The target is a coil containing protein from an unclassified Caudoviricetes virus.

Target sequence, possibly one domain of the protein: MQHYFGKVGTNQLTSNRTGVCPEGFVPTKGNQKPPFDEWELSSDGSFIEIKKSNGELFAEEMTSLNDKHYQDVLDATNSYNIAKARDGSTETEKVIAARAKLADIDTQYEVDQLAIINKYYGA

Starting nanobody, numbered sequentially rather than by an antibody scheme: DVQLVESGGGLVQPGGSLRLSCAYSGSTSSINVIDWYRQAPGKERELVAGIVVLGSKYADSTNYADSVKGRFTISRDSAKNTVYLQMNSLKPEDTAVYYCNAIVLRGRGYDFYWGQGTQVTVSS

Predicted structure:
Amino acid sequence: MQHYFGKVGTNQLTSNRTGVCPEGFVPTKGNQKPPFDEWELSSDGSFIEIKKSNGELFAEEMTSLNDKHYQDVLDATNSYNIAKARDGSTETEKVIAARAKLADIDTQYEVDQLAIINKYYGA
Amino acid sequence: DVQLVESGGGLVQPGGSLRLSCAYSGSTSSINVIDWYRQAPGKERELVAGIVVLGSKYADSTNYADSVKGRFTISRDSAKNTVYLQMNSLKPEDTAVYYCNAIVLRGRGYDFYWGQGTQVTVSS
């Protein structure tokens, strides 16, 4: 049997088979899993539903997408720079490949951005 | 930073019309969306309408709460840094303080900026 524990005032959940409560956690009321998609734990182990506004949900999704795009661009640029430093290969071929990869990343970002905009602000 | 000032509220009879304005100033090139919210006495704040103000590619995409579709129209005048809410066929249940809100995305986070609100009262 899994025993469920949460950290009060957060959405952190953990479980174990031993029933030993981790430091900083409390047992969930009635050993329940959260019944809401968004929640935080009350001091008695019960779940409080968190209802976010349309604008808040939009901002969170867009922020997550922007962070992913930044990381994808950074990773692609770093991989190119490392390969250039090791190989001494022709700059034309590596430049062409790097531009194609960055264009694909930017294209996917625009698709994903439009999808989020349409989800919250599409007619 | 961003400042928002609402205006155009007032007292109106049922079936009447009002146009609210949300004038925005400051770091306005960072604004991605302007939303109108309202809060009636004893009720939670609720979304009324929103408009995307990102560059020309996505600009003027709009969203409306079901309770106001067909009666309210959100629009913008970028030359005046102003977003409008045209409210037609007003009902007593539209009585509330109306707030505009700007959403600013900042890579790893976001900020919301709020106006002070404007009162709309629909009564005989």

All structures here are computed, and every binding outcome is judged from those models rather than measured.

Problem: What does isoleucine in place of Tyr58, in the binder's CDR2, do to the starting design?

Solution: Predicted binding is essentially unchanged, and the edit is not kept. The tyrosine hydrogen-bonds to the target's Gln113 and lies against Gln113, Leu114 and Ile117. Isoleucine gives up the hydrogen bond and Leu114 but retains the rest, which suggests that the lost contacts contribute little.

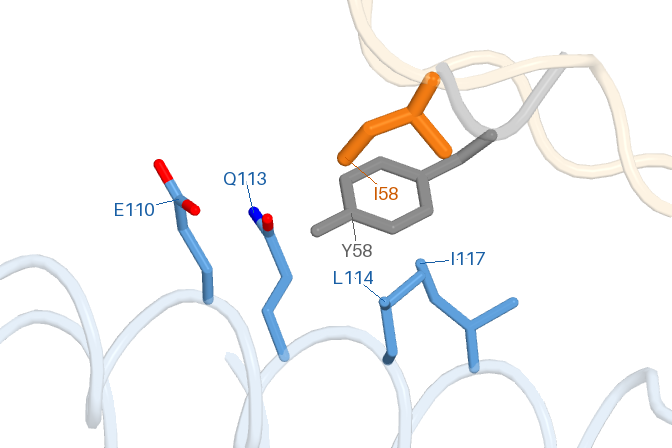
Isoleucine (orange) in place of the binder's Tyr58 (gray), with target residues Glu110, Gln113, Leu114 and Ile117 in blue. These views use one predicted model apiece and draw its polar contacts as dashes; the text counts only contacts that most of the models share.

Problem: How does the starting design fare with phenylalanine in place of Tyr110, in CDR3?

Solution: It is predicted to bind more weakly, so tyrosine stays. Both rings rest on the target's Ala59 and Glu60, although the binder's Leu47 now loses touch with target Asn54. The edit removes only a hydroxyl, and the contacts do not explain why that matters.

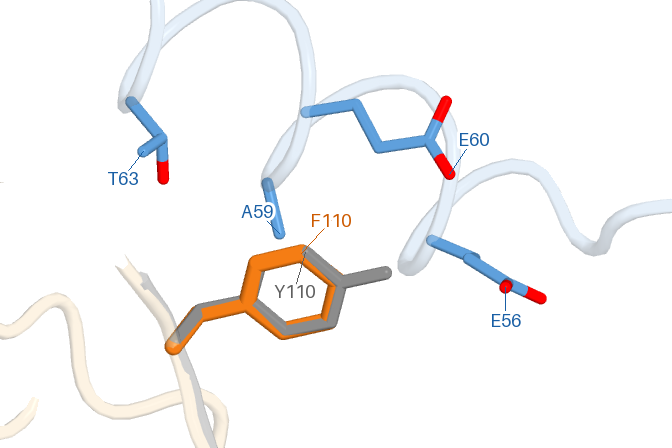
Phenylalanine in place of Tyr110, near the target's Glu56, Ala59, Glu60 and Thr63.

Problem: What follows from glycine in place of Ile103, also in CDR3?

Solution: Predicted affinity falls sharply, and the edit is dropped. Isoleucine covers the target's Gly55, where the lack of a side chain leaves the helix surface open. With glycine on the binder too, no reliable complex emerges. Lost nonpolar bulk and a floppier backbone are both plausible causes.

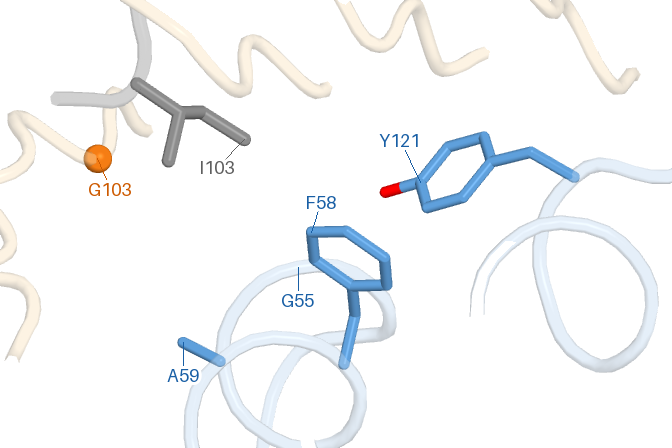
Glycine in place of Ile103, with the target's Gly55, Phe58, Ala59 and Tyr121.

Problem: What is the effect of valine in place of Gly50, in the binder's CDR2?

Solution: The variant badly underperforms the starting design in silico and is set aside. Gly50 only grazes the target's Tyr121, and with valine the model cannot place the binder with confidence. A branched side chain probably intrudes on the space that Tyr121 occupies among the binder's Val33, Asp35, Ser61 and Asn63.

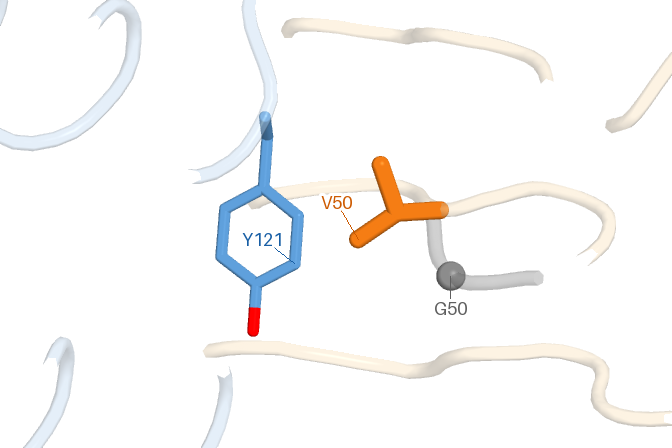
Valine in place of Gly50, beside the target's Tyr121.

Problem: What happens with tyrosine in place of Val52, in the same loop?

Solution: Predicted binding is improved, and this becomes the best design so far. Valine reaches only the target's Tyr121, whereas tyrosine also meets Phe58 and Ile117. A broad aromatic ring seems well suited to bridging these hydrophobic helix residues. Elsewhere, the binder's Tyr37 gains a hydrogen bond to the backbone of target Gly55, while the salt bridge from binder Lys57 to target Glu110 is lost.

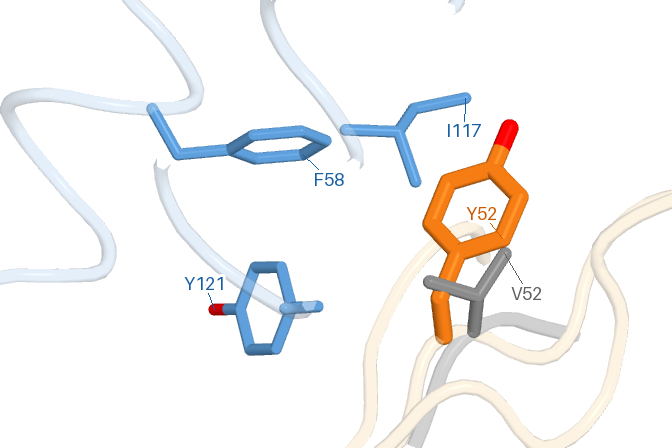
Tyrosine in place of Val52, with the target's Phe58, Ile117 and Tyr121.

Problem: How does serine in place of the new Tyr52 compare with the best design so far?

Solution: Predicted affinity falls, and Tyr52 is retained. Serine still touches the target's Tyr121 but is too short for Phe58 and Ile117, and the hydrogen bond from binder Tyr37 to target Gly55 disappears. The salt bridge of binder Lys57 returns, but apparently cannot make up for these losses.

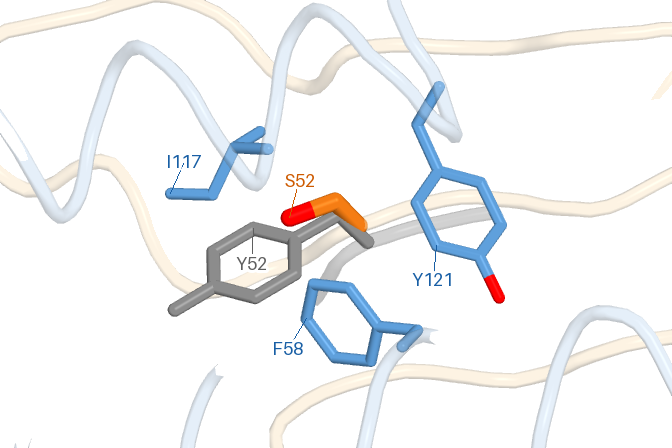
Serine in place of Tyr52, with the target's Phe58, Ile117 and Tyr121.

Problem: What comes of alanine in place of Val33, in the binder's CDR1?

Solution: This variant is predicted to bind more tightly and becomes the best design so far, carrying both Ala33 and Tyr52. Alanine keeps the valine's contact with the target's Tyr121 but releases Phe58, which the binder's Ile103 now reaches. In CDR3, Arg108 gains contact with target Asn66, including a backbone hydrogen bond, while Gly107 loses its bond to that residue and Leu105 leaves target Ala59 and Met62. The smaller side chain may give its neighbours room to settle more favorably.

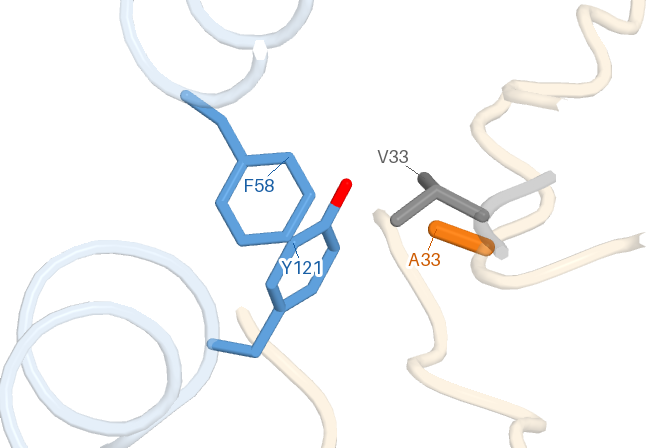
Alanine in place of Val33, next to the target's Phe58 and Tyr121.

Problem: On this background, what does arginine in place of Tyr52 do?

Solution: Predicted binding is greatly reduced, so the edit is discarded. The tyrosine sits against the target's Phe58, Ile117 and Tyr121, but arginine yields no dependable binding arrangement. Its positive charge is probably costly to bury in a patch with no acidic partner.

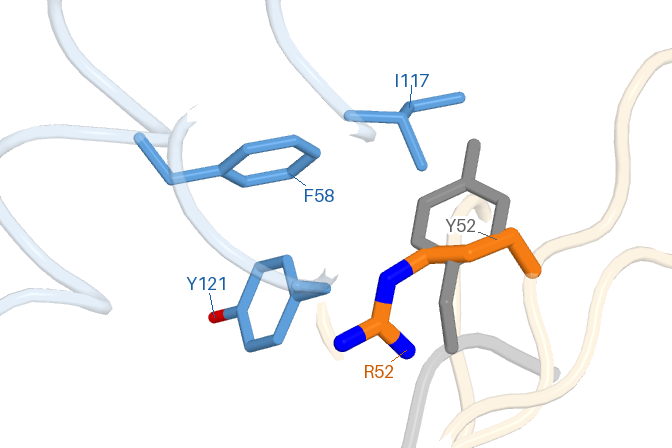
Arginine in place of Tyr52, with the target's Phe58, Ile117 and Tyr121.

Problem: How does the design respond to tyrosine in place of Arg108, in CDR3?

Solution: It underperforms the best design so far in silico, and arginine stays. Arg108 forms a salt bridge with the target's Asp67, lies along Asn66 and Tyr70, and makes a backbone hydrogen bond to Asn66. Tyrosine merely brushes Thr63, Asn66 and Asp67. This polar stretch of the target appears to suit a long, positively charged side chain.

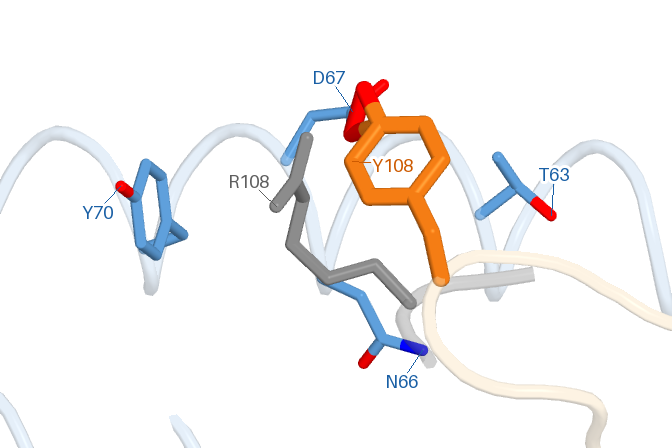
Tyrosine in place of Arg108, near the target's Thr63, Asn66, Asp67 and Tyr70.

Problem: What is the result of tyrosine in place of the binder's Ile103?

Solution: The variant is predicted to bind much more weakly and is not carried forward. Like isoleucine, tyrosine contacts the target's Gly55 and Phe58, and it even adds a hydrogen bond to the Gly55 backbone. These contacts do not account for the drop, though the larger ring may fit awkwardly so close to the helix.

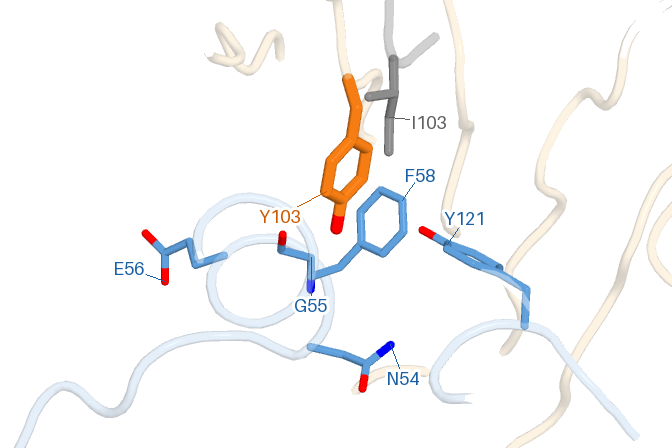
Tyrosine in place of Ile103, with the target's Asn54, Gly55, Glu56, Phe58 and Tyr121.

Problem: What does aspartate in place of Phe112, in CDR3, do?

Solution: Predicted binding is reduced, and phenylalanine remains. Its ring covers the target's Gly55, Glu56 and Ala59. Aspartate loses this cover and brings a negative charge close to Glu56, where repulsion is likely. The binder's Asp35 and Tyr37 find new hydrogen bonds around target Asn54, but Arg108 loses its bond to target Asn66.

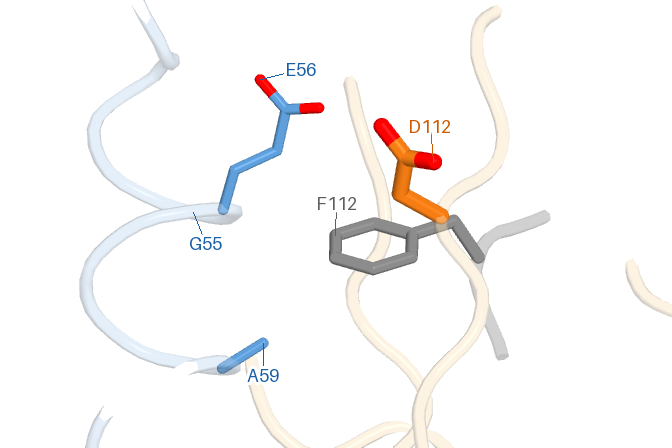
Aspartate in place of Phe112, facing the target's Gly55, Glu56 and Ala59.

Problem: How does tryptophan in place of Phe112 fare?

Solution: Predicted affinity falls steeply, so this edit is also left behind. Despite its size, tryptophan touches only the target's Glu56, giving up Gly55 and Ala59, and the binder's Arg108 comes away from target Asn66. The double ring may be too large to sit where phenylalanine does. Taken with aspartate, this suggests that the site needs the right size as well as a nonpolar face.

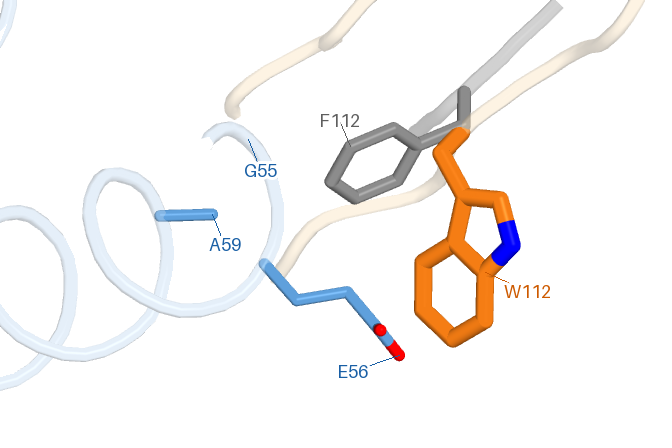
Tryptophan in place of Phe112, facing the target's Gly55, Glu56 and Ala59.

Problem: What happens with glutamate in place of the binder's Tyr110?

Solution: The design is predicted to bind more weakly, and the edit is not adopted. In the best design so far, Tyr110 rests on the target's Ala59 and Met62. Glutamate keeps Ala59 and hydrogen-bonds to Thr63 but loses Met62. The binder's Leu105 moves onto Ala59 and Met62, while Arg108 lets go of target Asn66. The new contacts seem a poor exchange for those the tyrosine supports.

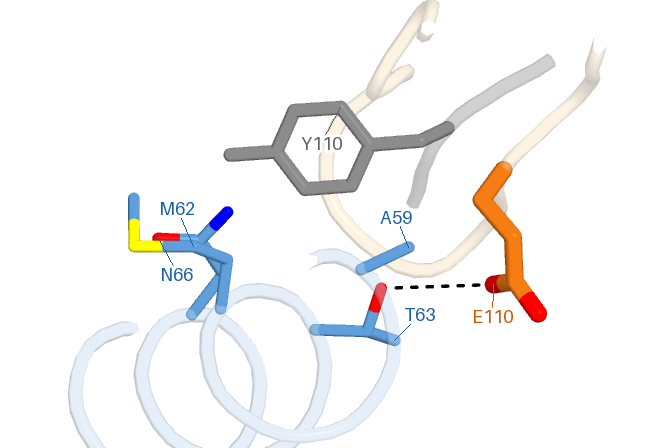
Glutamate in place of Tyr110, with the target's Ala59, Met62, Thr63 and Asn66.

Problem: What is the outcome of isoleucine in place of Tyr52, in CDR2?

Solution: Predicted binding is reduced, leaving Tyr52 in place. The binder shifts on the target, so that isoleucine meets Asn54, Gly55, Phe58 and Tyr120, abandoning Ile117 and Tyr121. The binder's Ala33 and Asp35 also lose Tyr121, including the hydrogen bond from Asp35. Hydrophobicity alone seems insufficient here, and the ring's shape and reach may help hold the binder in position.

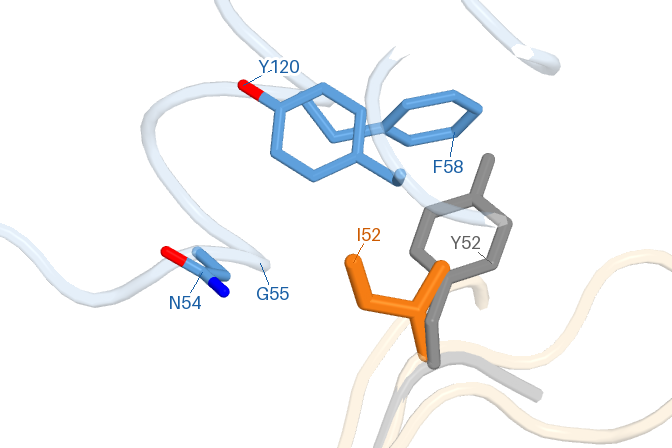
Isoleucine in place of Tyr52, with the old binder laid onto the new pose and the target's Asn54, Gly55, Phe58 and Tyr120 shown.

Problem: Does phenylalanine in place of the binder's Tyr58 make a difference?

Solution: Predicted affinity holds about steady, and the best design so far stands. By now Tyr58 contacts only the target's Leu114, and phenylalanine does the same. The hydroxyl appears dispensable, in line with the earlier tolerance of isoleucine.

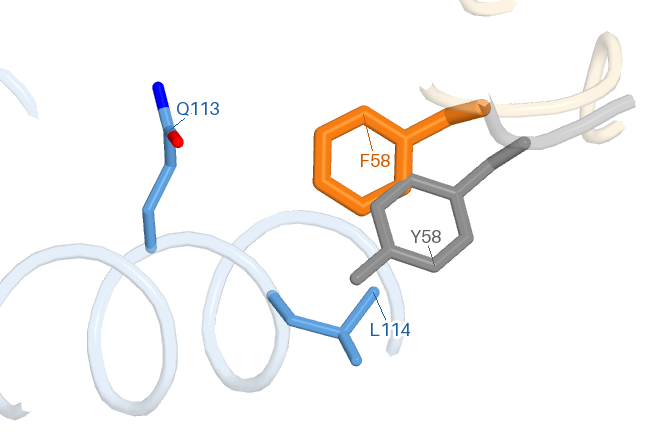
Phenylalanine in place of Tyr58, near the target's Gln113 and Leu114.

Problem: What does serine in place of Gly109, in CDR3, bring?

Solution: Predicted binding is about the same, and the edit is not taken up. Glycine scarcely reaches the target's Thr63, whereas serine rests against it. There seems to be room for a small side chain, but the added contact brings no clear benefit.

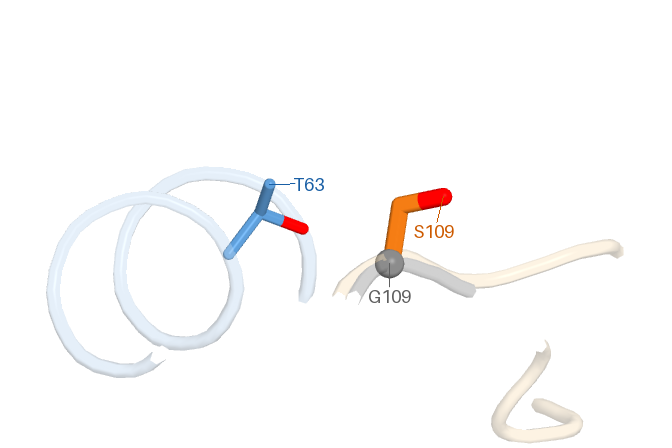
Serine in place of Gly109, beside the target's Thr63.

Problem: How does asparagine in place of the binder's Tyr110 compare?

Solution: It underperforms the best design so far in silico, so tyrosine is kept. Like glutamate, asparagine holds the target's Ala59, hydrogen-bonds to Thr63 and loses Met62, and the bond from binder Arg108 to target Asn66 again disappears. Since asparagine is neutral, charge alone is unlikely to explain the glutamate result. Nor is a ring enough, given the earlier phenylalanine trial, so the whole tyrosine side chain seems to matter.

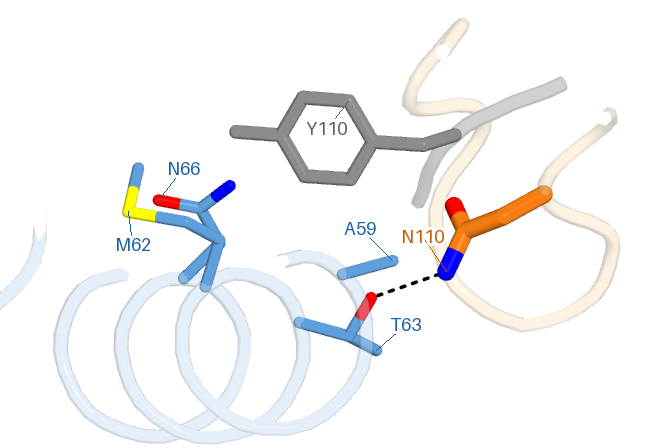
Asparagine in place of Tyr110, with the target's Ala59, Met62, Thr63 and Asn66.

Problem: What follows from asparagine in place of the binder's Ile103?

Solution: Predicted affinity falls a long way, and isoleucine stays. Asparagine is similar in size but polar, and it makes only glancing contact with the target's Gly55 and Phe58, against which isoleucine sits closely. Together with glycine and tyrosine, it points to a need for a medium-sized aliphatic side chain.

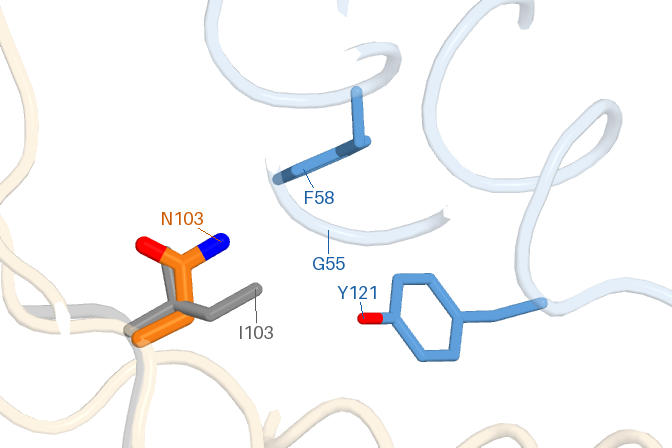
Asparagine in place of Ile103, with the target's Gly55, Phe58 and Tyr121.

The best design overall carries tyrosine in place of Val52 and alanine in place of Val33. It is predicted to bind much more tightly than the starting design, and its modelled interface is moderately confident.

Final sequence: DVQLVESGGGLVQPGGSLRLSCAYSGSTSSINAIDWYRQAPGKERELVAGIYVLGSKYADSTNYADSVKGRFTISRDSAKNTVYLQMNSLKPEDTAVYYCNAIVLRGRGYDFYWGQGTQVTVSS

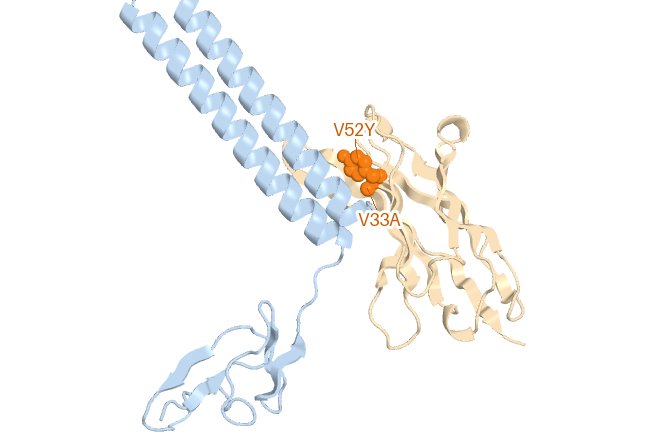
The whole final complex, with the target in pale blue, the binder in pale orange and the side chains that differ from the start as orange spheres.

Against this target, the predictions favor a binder that encloses Tyr121 and covers the neighbouring Phe58 and Ile117. On the binder, that means tyrosine at 52, a small alanine at 33 and glycine rather than valine at 50. Asp35 hydrogen-bonds to the target's Tyr121, and the framework's Ser61, Thr62 and Asn63 also meet it, though none of these was varied.

Along the target helix from Gly55 to Tyr70, the predictions favor the binder's aliphatic Ile103 over Gly55 and Phe58, its Phe112 over Gly55, Glu56 and Ala59, its Tyr110 on Ala59 and Met62, and its positively charged Arg108 beside Asp67. Binder positions 58 and 109 tolerate the edits tried.

The predictions disfavor small, charged or branched replacements for the binder's Tyr52, a negative charge facing the target's Glu56, larger rings at binder positions 103 and 112, and glycine or a polar side chain at 103. New hydrogen bonds at 103 or 110 do not raise predicted affinity, so the fit of the side chain appears to count for more.